The target is the energy transducer TonB from Shewanella, possibly only one domain of it: MLKQPAMKISASELSRYWLPVSDSYQFEIDESLPAKGYVEARYLIDSEGRVHKVTFTSMTDPQWGEVVREMLAQYQYTPSAYNTKLIPVWVSNEFTLTK
The starting nanobody, with residues numbered sequentially along the chain, is: QVQLQESGGGSVQAGGSLTLSCAASGYTFSTYAMGWFRQAPGKENEGVAAISSSDGSTTYADSVKGRFTISRDNAKDTVYLRMNSLKPEDTAIYYCASGLFGSGWPRIIQYWGQGTQVTVSS

Computed backbone of the complex, before any changes:
Amino acid sequence: MLKQPAMKISASELSRYWLPVSDSYQFEIDESLPAKGYVEARYLIDSEGRVHKVTFTSMTDPQWGEVVREMLAQYQYTPSAYNTKLIPVWVSNEFTLTK
Amino acid sequence: QVQLQESGGGSVQAGGSLTLSCAASGYTFSTYAMGWFRQAPGKENEGVAAISSSDGSTTYADSVKGRFTISRDNAKDTVYLRMNSLKPEDTAIYYCASGLFGSGWPRIIQYWGQGTQVTVSS
């Protein structure tokens, strides 16, 4: 059985391989959350389009980190038309967040 | 490389109209929500309008409802903001944004444009 190694890509290359299934997600917003947030995360998209192994490389507040973790736990991807081999990817991505 | 480029900004007298455009490239435009944000001098960046990729539904800040209209053209990878009945308080740098809705509002932004100035004089 052949295993396909994951390719490292930037956020700008992501849509060549994997496309988000939805543009809407649910997460908890409470009064203690800062008005603005910034998070950099690295994660794996497997050959079934599921997200794994989320690591934060930068964040302005741990609460925003948890929002991103909850969002990525809901993330599902579908392969692009280009990605016929279902190539798994490691992606480094950044998120700007507002309350 | 992802690029969001705004155009259509400028100066206009109160009561006037402007239409902003944002041309997207380097990614699959049709799978992301699109939105407009603005920042006036000395104020925090605020969401103005957003449009869903999935059903085309729109959301507006209360301060612009009835005056502003967001639309998108997936064939041209472009989002628009038509601004009517402009007021001096609409003066700001307007930013195109691509991202995701969080709990019904455009809270999660992955890509930002460079901004275009809109100035409304009395």
């Amino acid at each position: 059985m052949l295993k396909q190694p994951a390719m490292k890509i930037s956020a700008s290359e992501l849509s060549r391989y994997w496309l988000p299934v939805s543009d809407s997600y649910q997460f908890e917003i409470d009064e203690s959350l800062p008005a603005k947030g910034y998070v950099e995360a690295r994660y794996l998209i497997d050959s079934e389009g599921r997200v794994h192994k989320v690591t934060f490389t930068s964040m302005t507040d741990p609460q925003w980190g948890e929002v991103v973790r909850e969002m990525l736990a809901q993330y599902q991807y579908t392969p692009s038309a280009y990605n016929t081999k279902l190539i798994p990817v490691w992606v480094s991505n950044e998120f700007t967040l507002t309350k | 490389q992802v690029q969001l480029q705004e155009s259509g900004g400028g100066s206009v007298q109160a009561g006037g109209s402007l239409t902003l455009s944002c041309a997207a490239s380097g990614y699959t435009f049709s799978t992301y929500a699109m939105g407009w944000f603005r920042q006036a001098p000395g104020k925090e960046n605020e969401g103005v309008a957003a449009i869903s990729s999935s059903d085309g539904s729109t959301t507006y800040a209360d301060s612009v409802k009835g005056r502003f209209t967001i639309s998108r053209d997936n064939a041209k990878d472009t989002v628009y903001l038509r601004m009517n009945s402009l007021k001096p308080e609409d003066t700001a740098i307007y930013y195109c944004a691509s991202g995701l809705f969080g709990s019904g509002w455009p809270r999660i932004i992955q890509y930002w444009g460079q901004g275009t100035q809109v100035t409304v004089s009395s």
Every structure here is modelled, and every verdict on a sequence change comes from how a structure prediction model rates the interface, not from a laboratory measurement.

The first mutant is T31S/L100F/F101L, with one replacement in CDR1 and two neighbors in CDR3. It outperforms the starting design in silico and becomes the current lead. Binder residue 31 rests against the target's Pro20 both before and after. Leu100 lies against the target's Asp23, Tyr25 and Tyr75, and Phe100 keeps all three while adding Pro20. Residue 101 holds its backbone pairing with Asp23 and Tyr25 and its contact with Ser24. The broader aromatic ring at 100 may help, but the three replacements arrive together, so none can be credited alone.

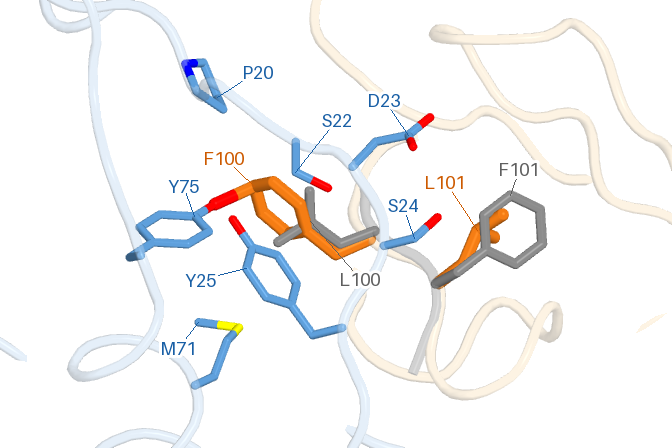
L100F and F101L beside target residues Pro20, Asp23, Ser24, Tyr25 and Tyr75, with the old side chains in gray, the new ones in orange and the target in blue. Here and below, any dashes link polar atoms that lie close in one sampled model; the text goes by what most predictions agree on, which may be fewer bonds.

The next mutant, T28H/S103H, places a histidine in CDR1 and another in CDR3. Predicted affinity is higher, and this mutant takes over as the current lead. Binder residue 28 behaves as before: its backbone hydrogen-bonds to the target's Ser15 and its side chain lies against Leu19. Ser103 pairs backbone to backbone with Tyr25 and hydrogen-bonds to Gln26, whereas His103 only grazes Tyr25, Gln26 and Phe27. On paper that is a loss of contacts, so the contacts do not explain the gain, nor do they show which histidine matters.

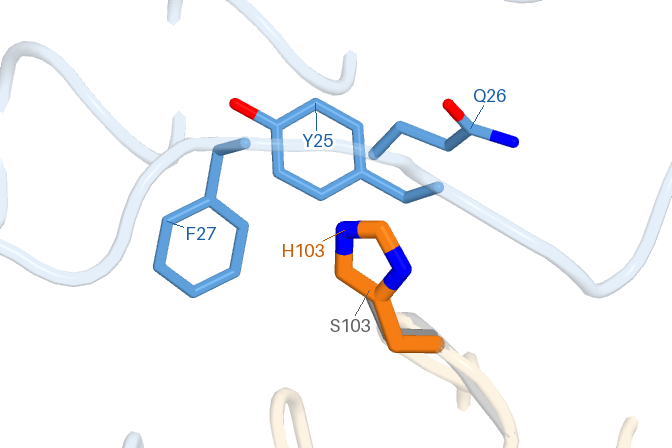
S103H beside target residues Tyr25, Gln26 and Phe27.

L101P is a single replacement in the middle of CDR3. It is predicted to be strongly deleterious, and the current lead stays. Leu101 joins its backbone to those of the target's Asp23 and Tyr25 and rests against Ser24. With Pro101 the model no longer settles on a trustworthy placement, so there are no new contacts to read. A likely reason is that proline is rigid and lacks the backbone N–H of other residues, which suits it poorly to a position that works through its backbone.

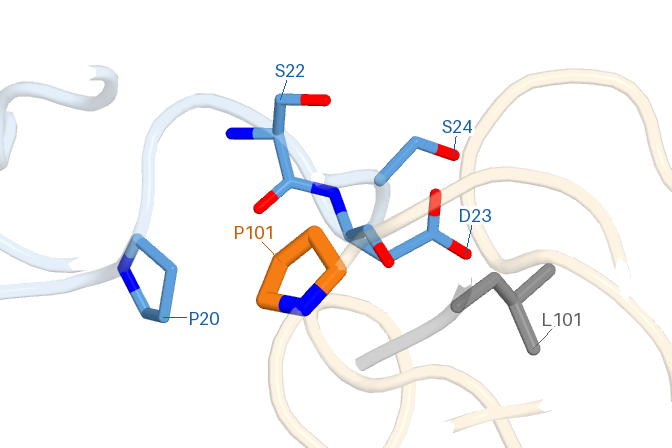
L101P, laid onto the earlier design's pose, near target residues Pro20, Ser22, Asp23 and Ser24.

S31Y/L101F/I108N changes one CDR1 residue and two in CDR3. The mutant underperforms the current lead in silico and is set aside. Tyr31 reaches Leu19 as well as Pro20 on the target, and Phe101 keeps the contacts of Leu101. At 108, isoleucine sits among the target's Met71, Phe95 and Leu97. Asn108 gives up Phe95, keeps the other two and gains a hydrogen bond to Tyr75. A polar amide in a largely greasy patch is a plausible cost, though the grouping leaves it unproven.

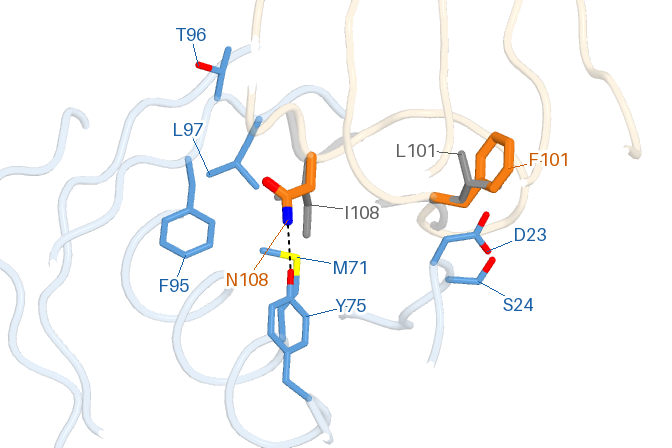
L101F and I108N beside target residues Asp23, Ser24, Met71, Tyr75, Phe95 and Leu97.

H28V/A33G/I108F makes two replacements in CDR1 and returns to position 108. Computed binding goes down, and the current lead is unchanged. Val28 keeps the backbone hydrogen bond to the target's Ser15 and its place against Leu19. Gly33 swaps the side-chain contact of Ala33 with Asp23 for a backbone hydrogen bond to the same residue. Phe108 touches Phe27, Val67, Met71 and Leu97, but no longer Phe95. More contact does not bring a better prediction here; perhaps the larger ring fits less comfortably than isoleucine, but the trial does not isolate it.

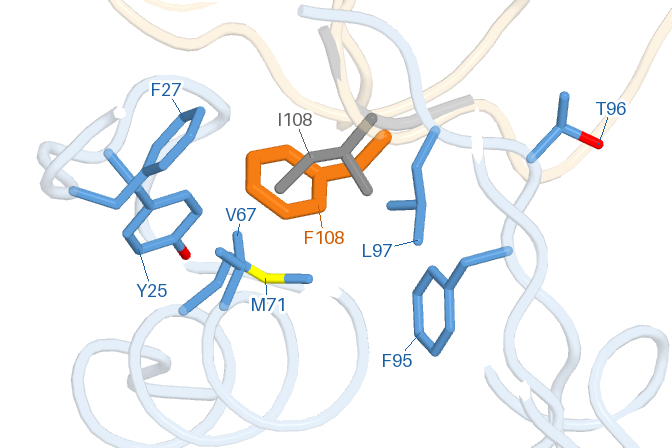
I108F beside target residues Phe27, Val67, Met71, Phe95 and Leu97.

I109F alters one residue beside that patch. It brings a predicted loss, so the current lead remains. Both Ile109 and Phe109 pair backbone to backbone with the target's Thr96, and the neighboring Gln110 even gains contact with Phe95. The listed contacts therefore do not explain the drop. Since this is a lone replacement, the loss does belong to the change from isoleucine to the bulkier phenylalanine, whatever its cause.

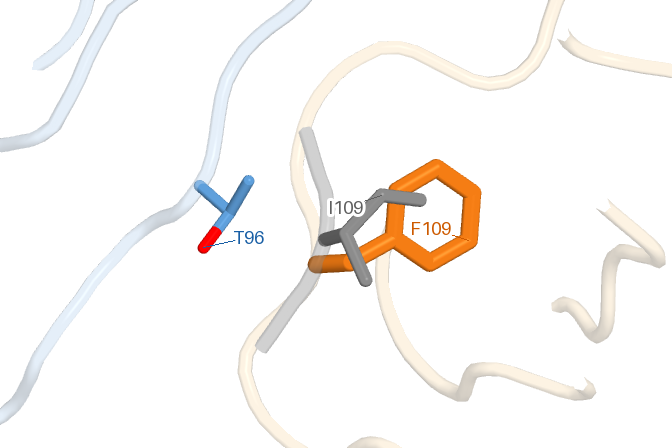
I109F beside target residue Thr96.

Y32P/A33P/G102R puts two adjacent prolines into CDR1 and an arginine into CDR3. The predicted loss is large, and the mutant is not carried forward. In the lead, Tyr32 rests against the target's Pro20, Ala33 lies against Asp23, and Gly102 just brushes Tyr25. None of the three new residues has a placement the model trusts. Two rigid prolines in a row may well distort the loop, but the arginine comes with them and its share is unknown.

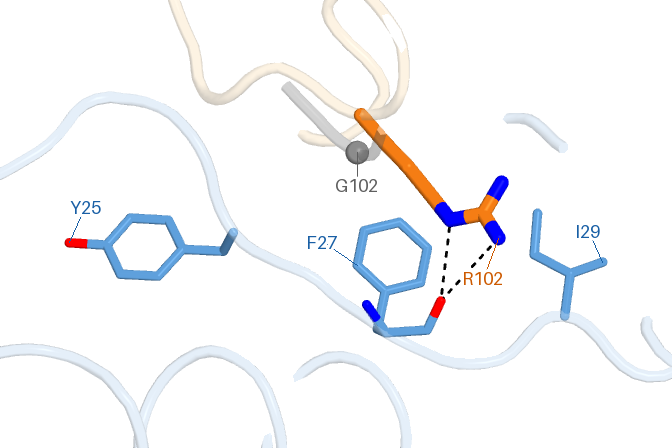
G102R near target residues Tyr25, Phe27 and Ile29.

G26P is a single replacement at the start of CDR1. It greatly outperforms the current lead in silico and replaces it. Gly26 does no more than skim the target's Ser12, and Pro26 has no lasting contact at all, so the change acts indirectly. Nearby, Val2 leaves Ser12, while the side chain of Gln3 hydrogen-bonds to the Ser12 backbone and lies against that residue. His28 gives up its backbone hydrogen bond to Ser15 and its contact with Leu19, and instead hydrogen-bonds to Ser15 through its side chain. Proline is much less flexible than glycine, so it may hold the loop in a favorable shape.

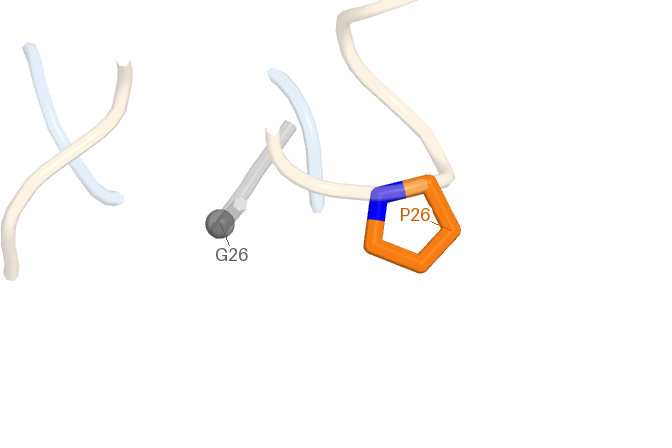
G26P, with the old binder laid onto the new pose; no target residue is close enough to be drawn.

F100L tests position 100 by itself. Predicted affinity is lower, and the current lead stands. Phe100 rests against the target's Pro20, Ser22, Asp23 and Tyr75. Leu100 holds on to Asp23 and Tyr75 and picks up Met71, but loses Pro20 and Ser22. Around it, Gln3 lets go of Ser12 and His28 no longer lies against Ser15. The smaller side chain, with no aromatic ring, probably covers this surface less well.

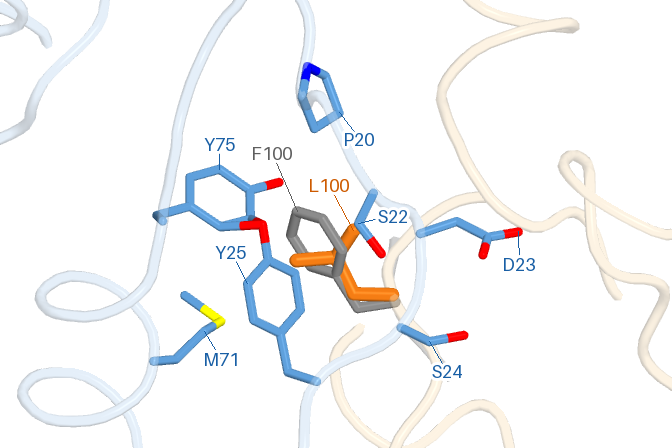
F100L beside target residues Pro20, Ser22, Asp23, Met71 and Tyr75.

Y27F/S31N/S52D combines two CDR1 replacements with one in CDR2. It is predicted to be neutral, so the current lead is kept. Tyr27 touches the target's Leu19 and Tyr82, while Phe27 shifts to Ser15. Asn31 keeps Leu19 and Pro20 and adds a side-chain hydrogen bond to the Pro20 backbone. Ser52 hydrogen-bonds to Asp23, whereas Asp52 brings a second negative charge close to it. That repulsion should cost something, and gains elsewhere may offset it, but the trial cannot separate the two.

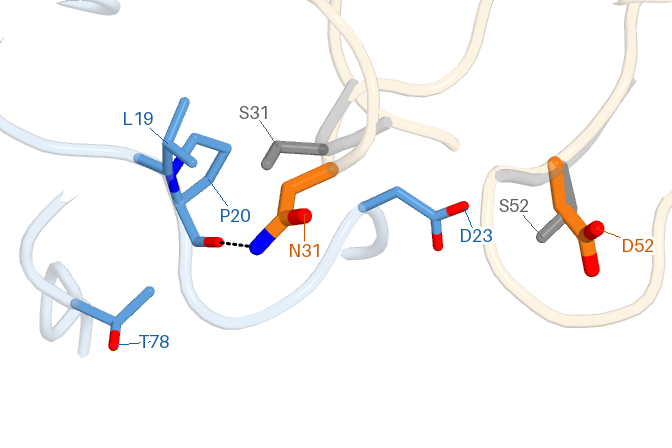
S31N and S52D beside target residues Leu19, Pro20, Asp23 and Thr78.

S53D/G99R/F100T replaces one CDR2 residue and two in CDR3. It is predicted to be highly deleterious, and the current lead holds. Ser53 hydrogen-bonds to the target's Asp23 through both backbone and side chain, Gly99 lightly brushes Asp23, and Phe100 covers Pro20, Ser22, Asp23 and Tyr75. The model offers no reliable position for any of the replacements. An aspartate facing Asp23 would set like charges against each other, a reasonable suspect among three.

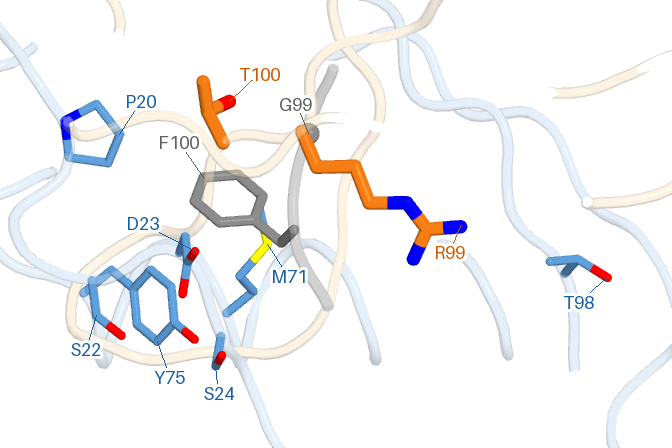
G99R and F100T, laid onto the earlier design's pose, near target residues Pro20, Ser22, Asp23, Met71 and Tyr75.

A33N exchanges one small CDR1 residue for a larger, polar one. Computed binding goes down sharply, and the mutant is dropped. Ala33 rests against the target's Asp23, but Asn33 keeps no stable contact. The surroundings shift too: Gln3 loses its hold on Ser12, His28 trades its Ser15 hydrogen bond for contact with Leu19, and Val2 pairs with Ser12 through its backbone. The spot probably has little room for a longer side chain.

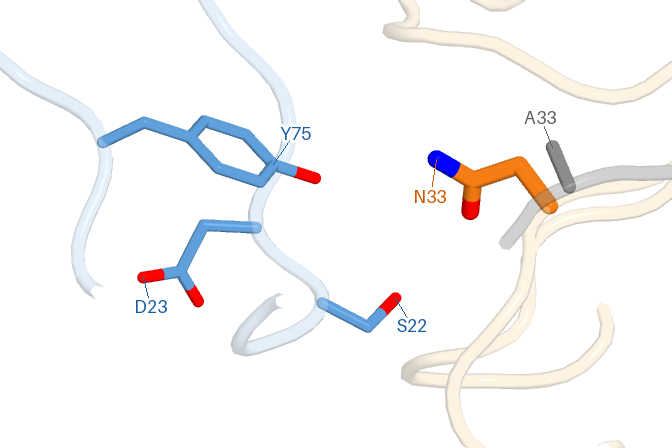
A33N beside target residues Ser22, Asp23 and Tyr75.

S31Y/P106R/I108N spans CDR1 and the far side of CDR3. It underperforms the current lead by a wide margin in silico. Ser31 touches the target's Leu19 and Pro20, Pro106 barely meets Thr98, and Ile108 lies against Phe27, Met71 and Leu97. The replacements have no dependable modelled positions. Asn108 again puts a polar group where the neighbors are greasy, which may contribute, but the blame cannot be divided.

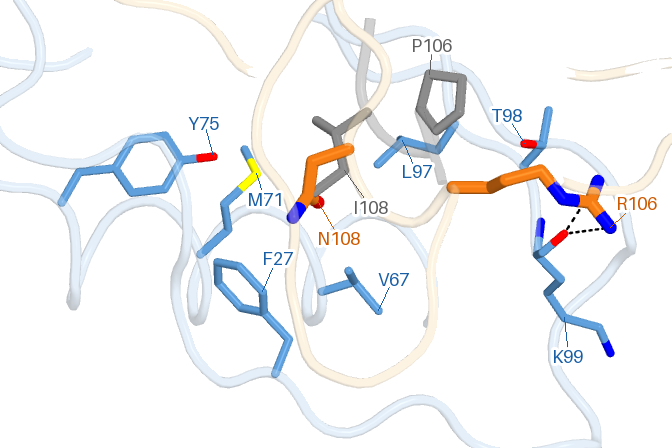
P106R and I108N near target residues Phe27, Met71, Leu97, Thr98 and Lys99.

Y32I swaps an aromatic CDR1 residue for an aliphatic one. The predicted loss is large, and the current lead is retained. Both Tyr32 and Ile32 rest against the target's Pro20, so the direct contact survives. What disappears lies nearby: the Gln3 contacts with Ser12 and the His28 hydrogen bond to Ser15. Isoleucine has neither the ring nor the hydroxyl of tyrosine, and may support the surrounding loop less well.

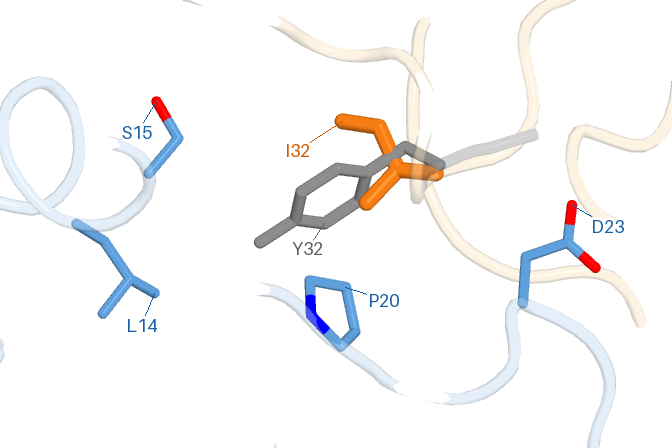
Y32I beside target residues Leu14, Ser15, Pro20 and Asp23.

S31Q/L101F/R107F makes one replacement in CDR1 and two in CDR3. Predicted affinity is much lower, and the current lead stays in place. Gln31 keeps Leu19 and hydrogen-bonds to the backbone of the target's Pro20. Phe101 retains its backbone pairing but loses Ser24. Arg107 lies against Phe27, Ile29 and Thr98, pairs with Thr98 through its backbone, and hydrogen-bonds through its side chain to the Lys99 backbone. Phe107 preserves only the backbone pairing. Phenylalanine cannot make that side-chain hydrogen bond, which may account for part of the loss.

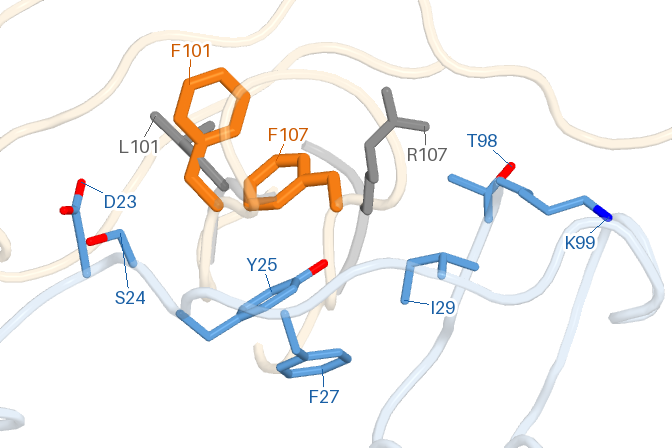
L101F and R107F beside target residues Asp23, Ser24, Phe27, Ile29, Thr98 and Lys99.

G102Y/Y111I works at two CDR3 positions. It is predicted to be strongly deleterious, so nothing is carried forward. Tyr102 gains contact with the target's Phe27 and Ile29, where Gly102 only skims Tyr25 and Gln26. Tyr111 lies against Ala11 and hydrogen-bonds to its backbone through the side chain, while Ile111 finds no lasting contact. Isoleucine has no hydroxyl to replace that bond, a plausible part of the cost.

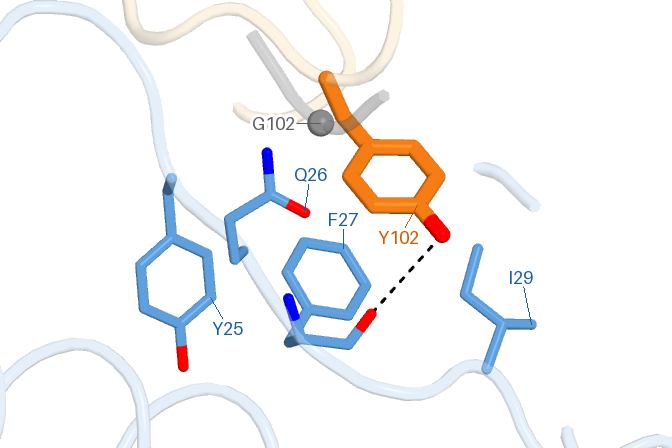
G102Y beside target residues Tyr25, Gln26, Phe27 and Ile29.

Y27R/Y32F/Y111T replaces three tyrosines. The outcome is a large predicted loss, and the current lead is untouched. Arg27 hydrogen-bonds to the target's Tyr82 but gives up Leu19. Phe32 still rests against Pro20. Thr111 loses touch with Ala11, and Gln3 again leaves Ser12. Threonine does carry a hydroxyl, but it is much shorter than tyrosine and may not reach. The three effects remain entangled.

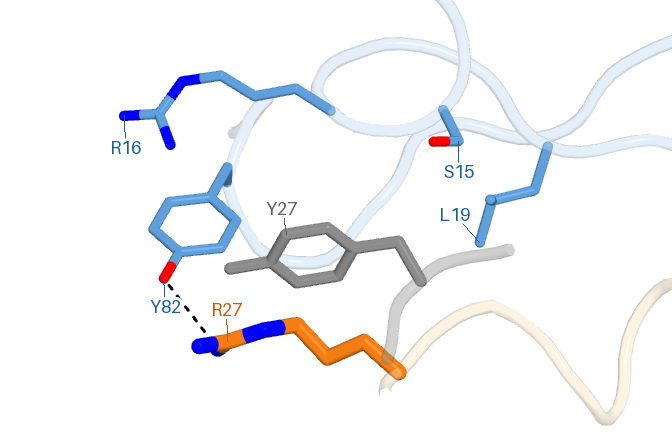
Y27R beside target residues Ser15, Arg16, Leu19 and Tyr82.

Y32D/F100W/H103M touches CDR1 once and CDR3 twice. Computed binding falls steeply, and the mutant is discarded. Tyr32 rests against the target's Pro20, Phe100 covers Pro20, Ser22, Asp23 and Tyr75, and His103 now hydrogen-bonds to Gln26 through backbone and side chain alike. The model cannot place the new residues with any assurance. Asp32 exchanges an aromatic ring for a negative charge, a likely handicap beside Pro20, though the other two replacements may matter as much.

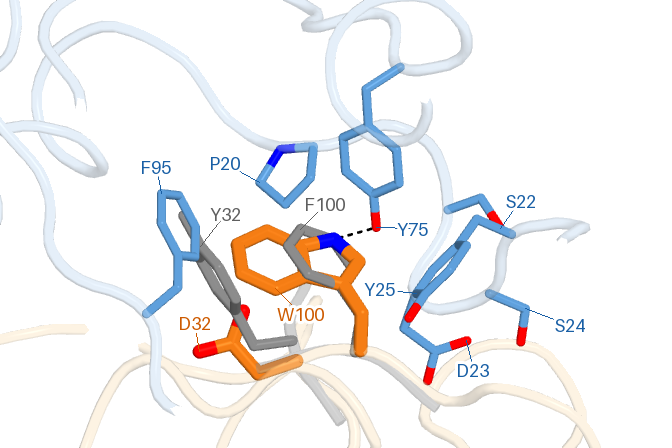
Y32D and F100W near target residues Pro20, Ser22, Asp23, Ser24 and Tyr75.

F100R/G102D/R107E introduces three charged side chains into CDR3. It falls far below the current lead in silico, which therefore stands. Phe100 and Arg107 have the broad contacts already described, and Gly102 just skims Tyr25 and Gln26. No trustworthy placement emerges for the replacements. R107E reverses the charge at a well-connected position and F100R removes an aromatic ring, so either could hurt, but neither is isolated.

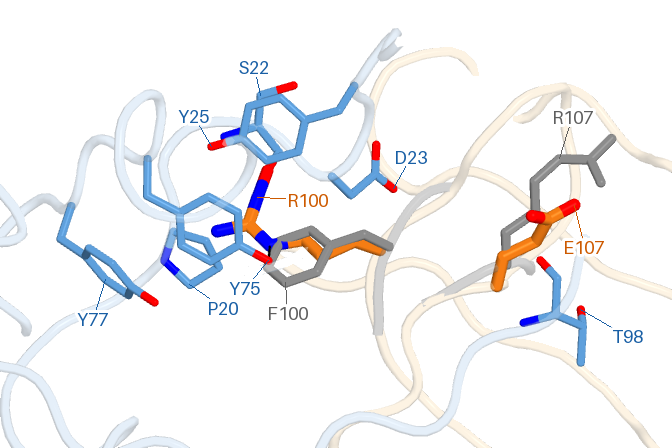
F100R and R107E near target residues Pro20, Ser22, Asp23, Tyr75 and Thr98.

The best design overall is the G26P mutant, which combines G26P/T28H/T31S/L100F/F101L/S103H and has a much higher predicted affinity than the starting nanobody: QVQLQESGGGSVQAGGSLTLSCAASPYHFSSYAMGWFRQAPGKENEGVAAISSSDGSTTYADSVKGRFTISRDNAKDTVYLRMNSLKPEDTAIYYCASGFLGHGWPRIIQYWGQGTQVTVSS

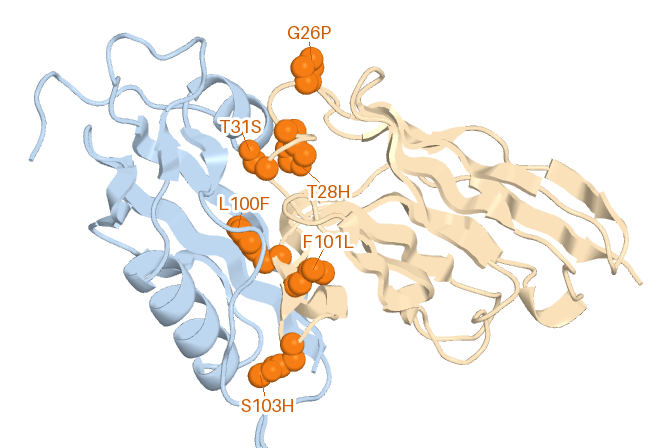
The whole final complex, with the target in pale blue, the binder in pale orange and the side chains that differ from the start as orange spheres.

For this target, the predictions favor a binder that lays CDR3 along the strand around Thr96 and Thr98 while CDR1 and the tip of CDR3 close around Pro20 and Asp23. Position 100 wants phenylalanine: leucine alone is worse, and threonine, tryptophan and arginine all appear in losing groups. Position 101 needs a residue free to pair through its backbone, and proline fails there on its own. Whether leucine truly beats phenylalanine at 101 stays open.

In CDR1, tyrosine at 32 and a small alanine at 33 look important, since Y32I and A33N each cause a large predicted loss alone. Proline at 26 gives a large predicted gain by itself, so proline is not bad everywhere; it helps at a site that hardly touches the target and harms one that pairs with it. Histidines at 28 and 103 are favored only as a pair. Position 31 is less clear: serine is in the best design, and asparagine appears in a neutral group.

Further along CDR3, isoleucine is the safest choice at 108, facing the greasy patch of Phe27, Met71 and Leu97, and at 109, where phenylalanine alone is worse. Arginine at 107 and tyrosine at 111 make side-chain hydrogen bonds to the target's backbone, and every group that replaces them loses heavily, though never in isolation. Around Asp23, serines at 52 and 53 supply hydrogen bonds. Added negative charge there is best avoided as a precaution, even though S52D sits in a neutral group.